The surface covered by the binder was largely apolar: a sheet edge and face rich in isoleucine, valine and leucine, bordered by loops carrying tyrosine and phenylalanine, with a few polar and charged residues at the rim. It belonged to a JAB domain-containing protein from Clostridium, and the binder was a 72-residue minibinder. Structures and binding outcomes alike were computed from predicted models and their interfaces; nothing here has been measured.

Target sequence: MTYKYIKPFYVNFDKEILVAITLDSKNYVTSISIVSIGTINTLHTTPVEVFKTAIITNSISILLVHNHPSGDPTPSKTDIEETLRFVESGELLGIKLLDHIILGDNTFFSFKKNNII
Starting binder sequence: QLPPSIQLALAIFIKLLPFVAASDRPGPFIIHLRMRRDDDDDDDDGFEIEVEGADKEEAEEIVREIRAVLAQ

Predicted starting complex, target first:
Amino acid sequence: MTYKYIKPFYVNFDKEILVAITLDSKNYVTSISIVSIGTINTLHTTPVEVFKTAIITNSISILLVHNHPSGDPTPSKTDIEETLRFVESGELLGIKLLDHIILGDNTFFSFKKNNII
Amino acid sequence: QLPPSIQLALAIFIKLLPFVAASDRPGPFIIHLRMRRDDDDDDDDGFEIEVEGADKEEAEEIVREIRAVLAQ
């Protein structure tokens, strides 16, 4: 990843937010949801909160994005465990988790690019 | 070089940050922006919006930002 793509990141945000982006079979966005807002290390949500708009909109896939206010996009153990649970929930529902992206300060971590999912 | 899905996620998330940062509401809230398509004179970029805990002015601002992202 090149540093230039992430240079304009907003870096003065002290909350973790989790965003779910749902897509149809043509890869058009069907919904955008802020599914959680918390403090550092408190990102906790259930598969229902993550997948409900995908079900309602008849979407076949979902992207998850959240930020680490520390600026370090490295996933915690909890981030990994929760993401794997969302993968399993998506497989059961037929709604694929395409990627989970963690944003840091001018950097990001992709679960898909790092072969965790 | 970024895959299209990562570019989309970044673009959307970055547009949402100022809205969330400006909000002083407690706890998590949900914003749903749904694409609506009609056969009449309404265009294809219409959004249905459902926001728990946000007022109408906040919702309209975020819709404008998201439309700009999706039009790219």

In the starting model, the binder's first helix supplied most of the contacts. Its Phe13 sat among the target's Ile17, Val19, Val65, His66, Asn67 and Leu103, while Ile12 met Ile21 and Ile32. The first strand added Phe29 against the target's Ile34 and Leu33 against Ile32. Each candidate below was built on the best design so far and compared with it.

The first candidate combined Leu8Val/Ala21Trp/Arg34Gln. In the binder's first helix, Leu8 had rested on the target's Val29 and Ala21 on its Phe13; Arg34, in the first strand, had no lasting contact. Taken alone, this variant may well have bound the target less tightly than the starting design, which was kept. The model did not place the new side chains reliably, so their contacts cannot be described. Tryptophan is far larger than alanine and may have been hard to fit beside Phe13, but the three replacements were not separated.

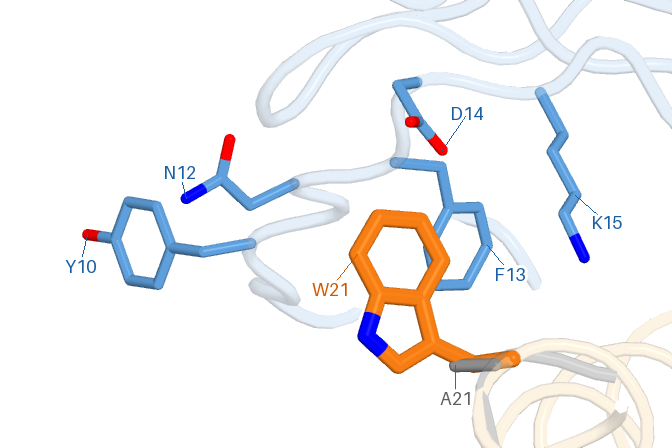
Ala21Trp in close-up, with the old side chain gray, the new one orange and the target's residues, including Tyr10 and Phe13, blue. Dashes in these pictures mark polar contacts in a single prediction; the discussion ignores those that don't recur across predictions.

The next candidate was Ile6Phe/Ile14Tyr, both in the first helix. The binder's Ile6 had touched the target's Ile101, Phe108 and Lys113, and Ile14 had touched Phe9. Looking at this pair, the predicted binding verdict was unfavorable, and the starting design stayed in place. Again the new contacts could not be read with confidence. Both replacements introduced bulky aromatic rings, which may have been difficult to accommodate together.

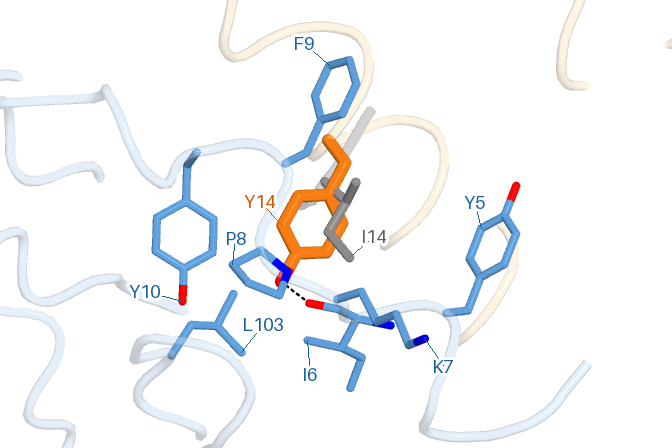
Ile14Tyr, shown with the target's Phe9, Tyr10 and Leu103 among the nearby residues.

Leu10Val/Met35Arg followed. The binder's Leu10, in the first helix, had packed against the target's Leu103, whereas Met35, in the first strand, had no steady partner. Following these replacements, the complex with the target was predicted to be far more stable, and the pair was carried forward. Val10 now met the target's Ile6 and Phe9, Arg35 lay against Tyr28, and the binder's Leu33 also reached Ser31. A cationic side chain beside an aromatic ring is often favorable, which may have helped, though the pair does not show how much each replacement contributed.

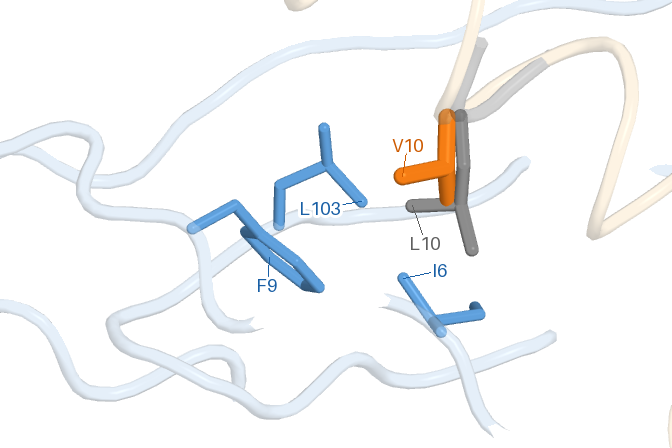
Leu10Val, shown with the target's Ile6, Phe9 and Leu103.

On this new background came Pro3Ile/Leu17His. Pro3, in the binder's N-terminal loop, had only grazed the target's Lys113; Leu17, in the first helix, had packed on Phe13. Following the two replacements, binding to the target was predicted to be reduced, and they were dropped. Ile3 gained contact with the target's Tyr3 and His17 remained against Phe13, but the binder's Leu2 lost Phe108 and its Val10 lost Ile6. Histidine is more polar than leucine, perhaps a poorer match for this apolar area.

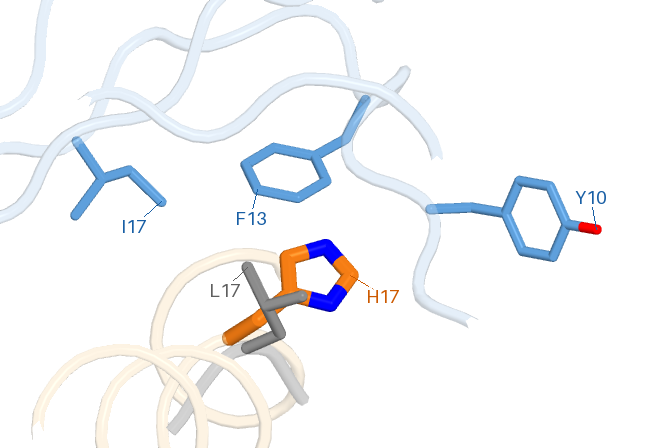
Leu17His, shown with the target's Tyr10, Phe13 and Ile17.

Gln7Trp/Leu70Val altered the first and second helices. The binder's Gln7 had made no lasting contact, and Leu70 had only a marginal one with the target's Val29. The interface score for this candidate was likely equal to that of the best design so far, which was retained. Trp7 found the target's Lys4 and Ile6, while Val70 lost its slight hold. Elsewhere, the binder's Leu16 gained Val19 and its Val20 lost Ile37. The gains and losses may simply have offset one another.

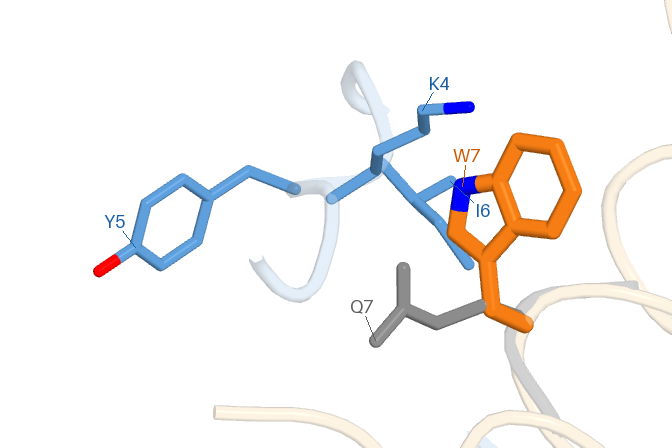
Gln7Trp, shown with the target's Lys4, Tyr5 and Ile6.

Gln1Ser/Glu60Arg changed the binder's N-terminal loop and second helix, at two positions without steady target contacts. Taken alone, the variant may well have bound the target as tightly as the best design so far, which remained unchanged. Neither Ser1 nor Arg60 acquired a lasting contact. Distance from the interface probably explains why even the charge reversal at position 60 mattered little.

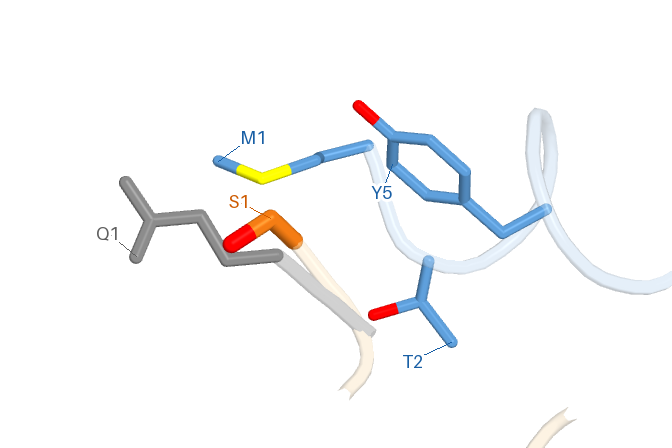
Gln1Ser, shown with the target's Met1, Thr2 and Tyr5.

The next candidate joined Gln1Ser/Ile6Val/Ile14Leu. Gln1 had no steady contact; the binder's Ile6 had met the target's Ile101, Phe108 and Lys113, and Ile14 had met Phe9. Looking at the three together, the predicted verdict was neutral, and none was carried forward. The backbone of Ser1 hydrogen-bonded to the target's Lys113, Val6 contacted Leu63 and Ile101, and Leu14 covered Phe9 and Leu103. Nearby, the binder's Ala9 gained Ile21 and Leu63, and Val10 exchanged Ile6 for Leu103, but Ser5 lost Leu63 and Ile12 lost Ile21. The replacements at positions 6 and 14 kept apolar character, which may be why the balance held.

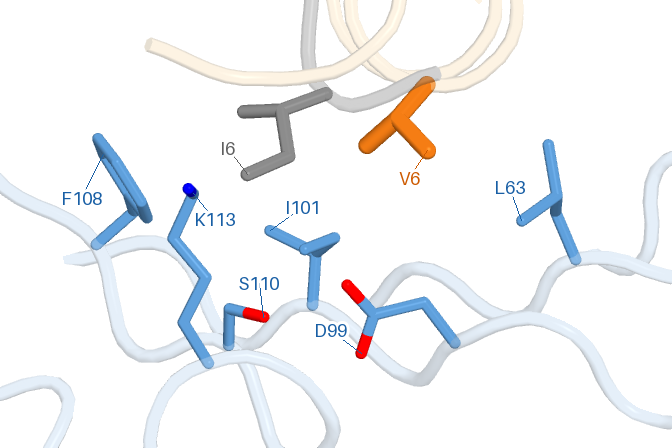
Ile6Val, shown with the target's Leu63, Ile101, Phe108 and Lys113 among the nearby residues.

Arg25Ile was a single replacement in a binder loop, where the arginine had no steady contact with the target. Following it, the complex was predicted to be less stable, so Arg25 was kept. Ile25 made no steady contact either. The contacts therefore do not explain the result.

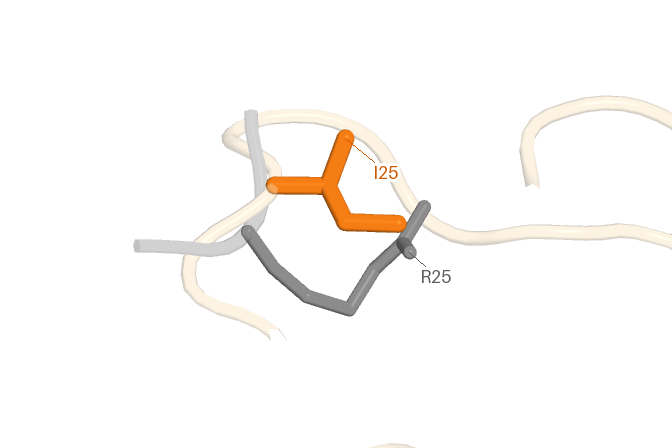
Arg25Ile, at a position with no target residue close enough to be drawn.

Leu33Val was another single replacement, this time in the binder's first strand. Leu33 had packed against the target's Val29, Thr30, Ser31 and Ile32 while its backbone hydrogen-bonded with that of Thr30. Following the replacement, binding to the target was predicted to be enhanced, and Val33 was carried forward. It kept Val29, Thr30 and the backbone bond, but gave up Ser31 and Ile32. The binder's Leu8 and Leu70 now both rested on Val29; the smaller valine may have left them more room.

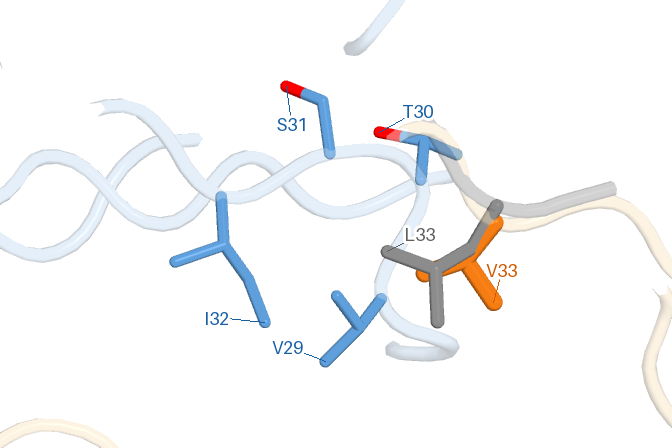
Leu33Val, shown with the target's Val29, Thr30, Ser31 and Ile32.

Ser5Leu, in the first helix, replaced a small polar residue that had touched the target's Leu63. The interface score for this candidate was likely equal to that of the best design so far, and Ser5 was retained. Leu5 still met Leu63, while the binder's Leu8 lost Val29. The added apolar bulk brought no additional target partner, a plausible reason for the lack of gain.

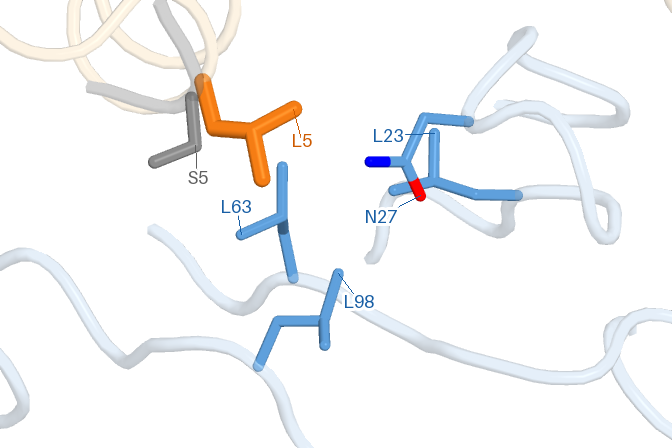
Ser5Leu, shown with the target's Leu23, Asn27, Leu63 and Leu98.

Val20Ile/Gly27Arg/Ile30Asp spanned the binder's first helix, a loop and the first strand. Val20 had packed on the target's Ile17, Ile34 and Ile37; Gly27 had no steady contact; Ile30 had met Thr53. Taken alone, the variant may well have bound the target more tightly than the best design so far, and all three replacements were carried forward. Ile20 kept the same three partners. Asp30 instead packed on the target's Ser33 and formed a hydrogen bond with it, a sensible match of polar groups. Arg27 came near Lys52, where like charges should repel, so it may not have contributed to the gain; the trio leaves that open.

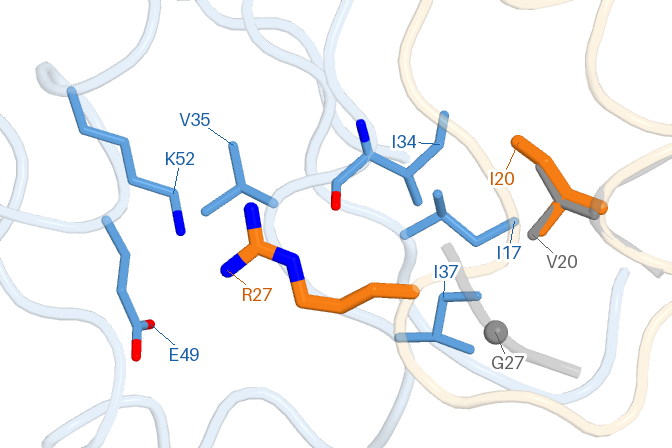
Val20Ile and Gly27Arg, shown with the target's Ile17, Ile34, Ile37, Glu49 and Lys52 among the nearby residues.

Leu2Phe/Phe13Met/Val33Leu touched three established contacts. The binder's Leu2, in the N-terminal loop, had met the target's Ile6 and Phe108. Phe13 had been surrounded by Ile17, Val19, Val65, His66, Asn67 and Leu103, and Val33 had packed on Val29 and Thr30 while pairing with Thr30 through the backbone. Looking at this combination, the predicted binding verdict was unfavorable, and the previous residues were kept. The binder shifted on the target. Phe2 met Ile101, Met13 kept only Val19 and Val65, and Leu33 retained only its backbone bond. The binder's Ser5 exchanged Leu63 for a hydrogen bond to the backbone of Asn27; Ile6 gained Leu23 but lost Ile101 and Phe108, and Ala9 gained Ile21. Loss of the aromatic ring at position 13 may have weakened the packing, although the other two changes cannot be excluded.

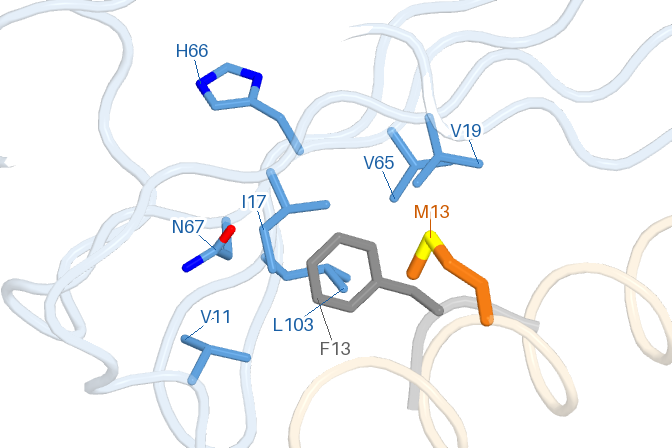
Phe13Met, shown with the target's Ile17, Val19, Val65, His66, Asn67 and Leu103 among the nearby residues.

Ile14Arg/Glu60Arg paired a contact residue in the first helix with a position in the second that had no steady contact. The binder's Ile14 had packed on the target's Phe9. Following the replacements, the complex was predicted to be equally stable, and the best design so far was unchanged. Arg14 still packed on Phe9 and its side chain hydrogen-bonded to the backbone of Pro8, but it also lay near the like-charged Lys7. Arg60 remained without a steady contact, and the binder's Val10 exchanged Ile6 for Tyr5. The new hydrogen bond may have been offset by the charge clash.

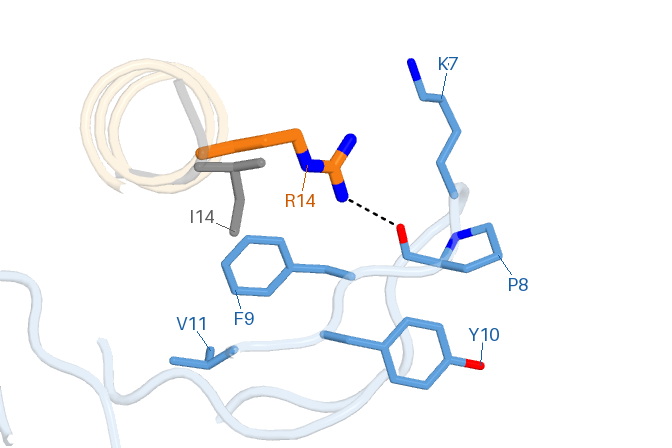
Ile14Arg, shown with the target's Lys7, Pro8, Phe9, Tyr10 and Val11.

Ala21Val/Phe29Leu/Arg35Met altered the first helix and first strand. The binder's Ala21 had touched the target's Phe13, Phe29 had packed on Ile34, and Arg35 had lain against Tyr28. Following these replacements, binding to the target was predicted to be reduced, and none was adopted. Val21 and Met35 kept their partners, whereas Leu29 was left with only a backbone-to-backbone hydrogen bond to Ile34. The missing side-chain packing at position 29 is one likely reason, though the trio does not isolate it.

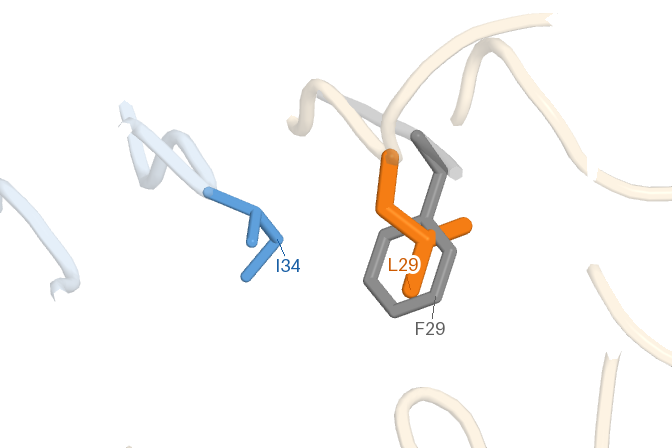
Phe29Leu, shown with the target's Ile34.

Gln1Ser/Ile14Arg joined the binder's N-terminal loop, where Gln1 had no steady contact, to the first-helix position where Ile14 packed on the target's Phe9. The interface score was likely equal to that of the best design so far, which again stood. Ser1 found no steady partner. Arg14 stayed on Phe9 and its side chain hydrogen-bonded to the backbone of Pro8, while the binder's Val10 lost Ile6. One polar gain against one apolar loss may account for the balance.

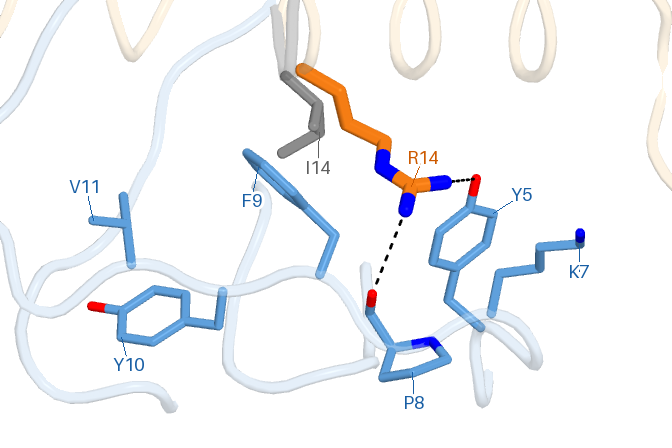
Ile14Arg in the candidate that also carried Gln1Ser, shown with the target's Lys7, Pro8 and Phe9 among the nearby residues.

Ile12Lys/Ile14Tyr/Pro28Glu replaced three apolar contact residues. In the first helix, the binder's Ile12 had packed on the target's Ile21 and Ile32, and Ile14 on Phe9; in a loop, Pro28 had packed on Ile34 and Ile37. Taken alone, the variant may well have bound the target far less tightly than the best design so far, and it was set aside. Its new contacts could not be placed reliably. Charged residues at positions 12 and 28 would be poorly matched to the isoleucines there, a likely contributor to the large predicted loss.

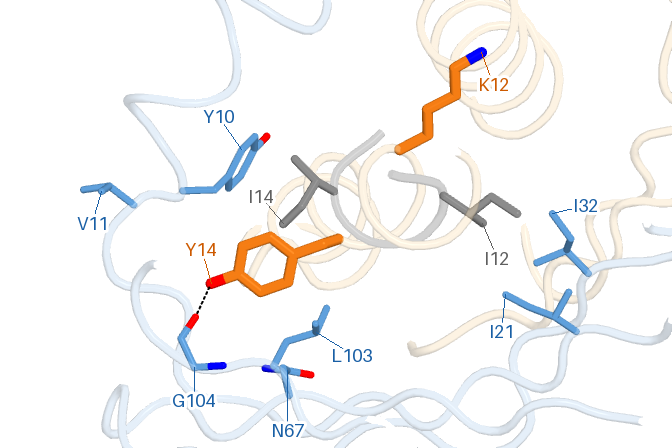
Ile14Tyr and Ile12Lys, shown with the target's Tyr10, Ile21, Ile32 and Leu103 among the nearby residues.

Ile14Arg was then examined without companions, again replacing the isoleucine that packed on the target's Phe9. Looking at this single replacement, the predicted binding verdict was neutral, and Ile14 was retained. Arg14 kept Phe9 and its side chain hydrogen-bonded to the backbone of Lys7 and Pro8. Arginine's long side chain can combine apolar packing with polar contacts, which may explain why it served about as well as isoleucine.

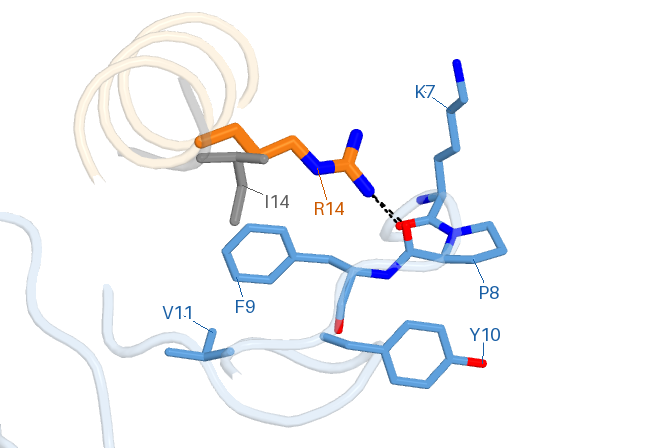
Ile14Arg as a single replacement, shown with the target's Lys7, Pro8 and Phe9 among the nearby residues.

Ala9Arg/Ile12Val/Val33Ser changed two first-helix residues and one in the first strand. The binder's Ala9 had touched the target's Val65, Ile12 had packed on Ile21 and Ile32, and Val33 had met Val29 and Thr30, with a backbone bond to the latter. Following these replacements, the complex was predicted to be far less stable, and the best design so far was kept. The binder moved. Arg9 reached Ile21, Leu23, Val29 and Leu63 and hydrogen-bonded to the backbone of Asn27, but Val12 hardly met Ile32. Ser33 kept the Thr30 backbone bond, and its side chain bonded to the backbone of Val29. The binder's Ile14 gained Leu103, Leu17 gained Ile17 and Pro18 gained Phe13, while Ser5 lost Leu63 and Ile6 lost Ile101 and Phe108. Arginine's size and charge, in place of a small alanine, may have forced the shift, but the replacements were not tested separately.

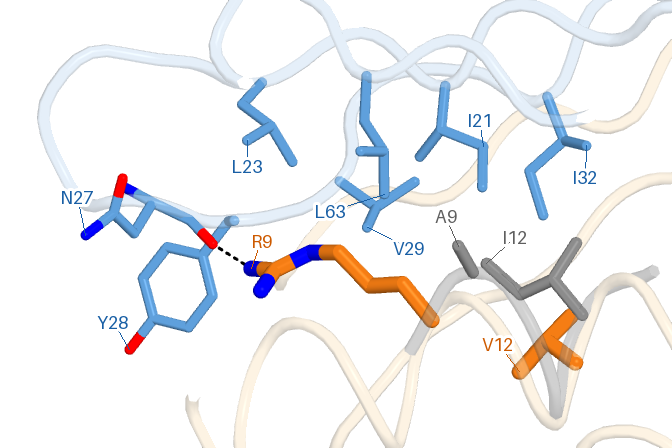
Ala9Arg and Ile12Val, shown with the target's Ile21, Val29, Ile32 and Leu63 among the nearby residues.

The best design overall was therefore the one completed by Val20Ile/Gly27Arg/Ile30Asp, which also carried Leu10Val, Met35Arg and Leu33Val. It was predicted to bind far more strongly than the starting design.

Final binder sequence: QLPPSIQLAVAIFIKLLPFIAASDRPRPFDIHVRRRRDDDDDDDDGFEIEVEGADKEEAEEIVREIRAVLAQ

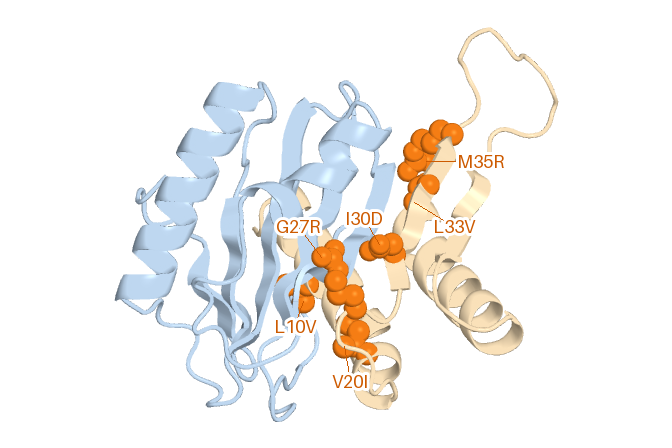
The whole final complex, with the target pale blue, the binder pale orange and the side chains that differ from the start shown as orange spheres.

For this target, the predictions favor a binder whose first helix presents a continuous apolar face. Phe13 is its broadest contact, with Ile6, Ile12, Leu17 and Ile20 extending the cover over the target's isoleucines, valines and phenylalanines. Small residues seem suitable at positions 9 and 21, where every larger replacement tried belonged to a weaker combination. Position 14 is more permissive: isoleucine and arginine were predicted to be equivalent, and leucine was tolerated in company, whereas tyrosine appeared only in weaker combinations.

In the first strand, the clearest preference is for valine at position 33, since its advantage over leucine was seen in a single replacement. Phe29 suits the target's Ile34, Asp30 offers a polar match to Ser33, and Arg35 lies well against Tyr28, although these three were only tested alongside other changes. Positions 1 and 60 appear free to vary, but absence of contact is no guarantee: Arg25 is best kept, for reasons the contacts do not reveal. What the predictions advise against is placing charge among the target's isoleucines, as at positions 12 and 28, or trimming the aromatic residues at 13 and 29, with the caution that those losses came from combined replacements. Arg27 near Lys52 remains a questionable feature of an otherwise favored design.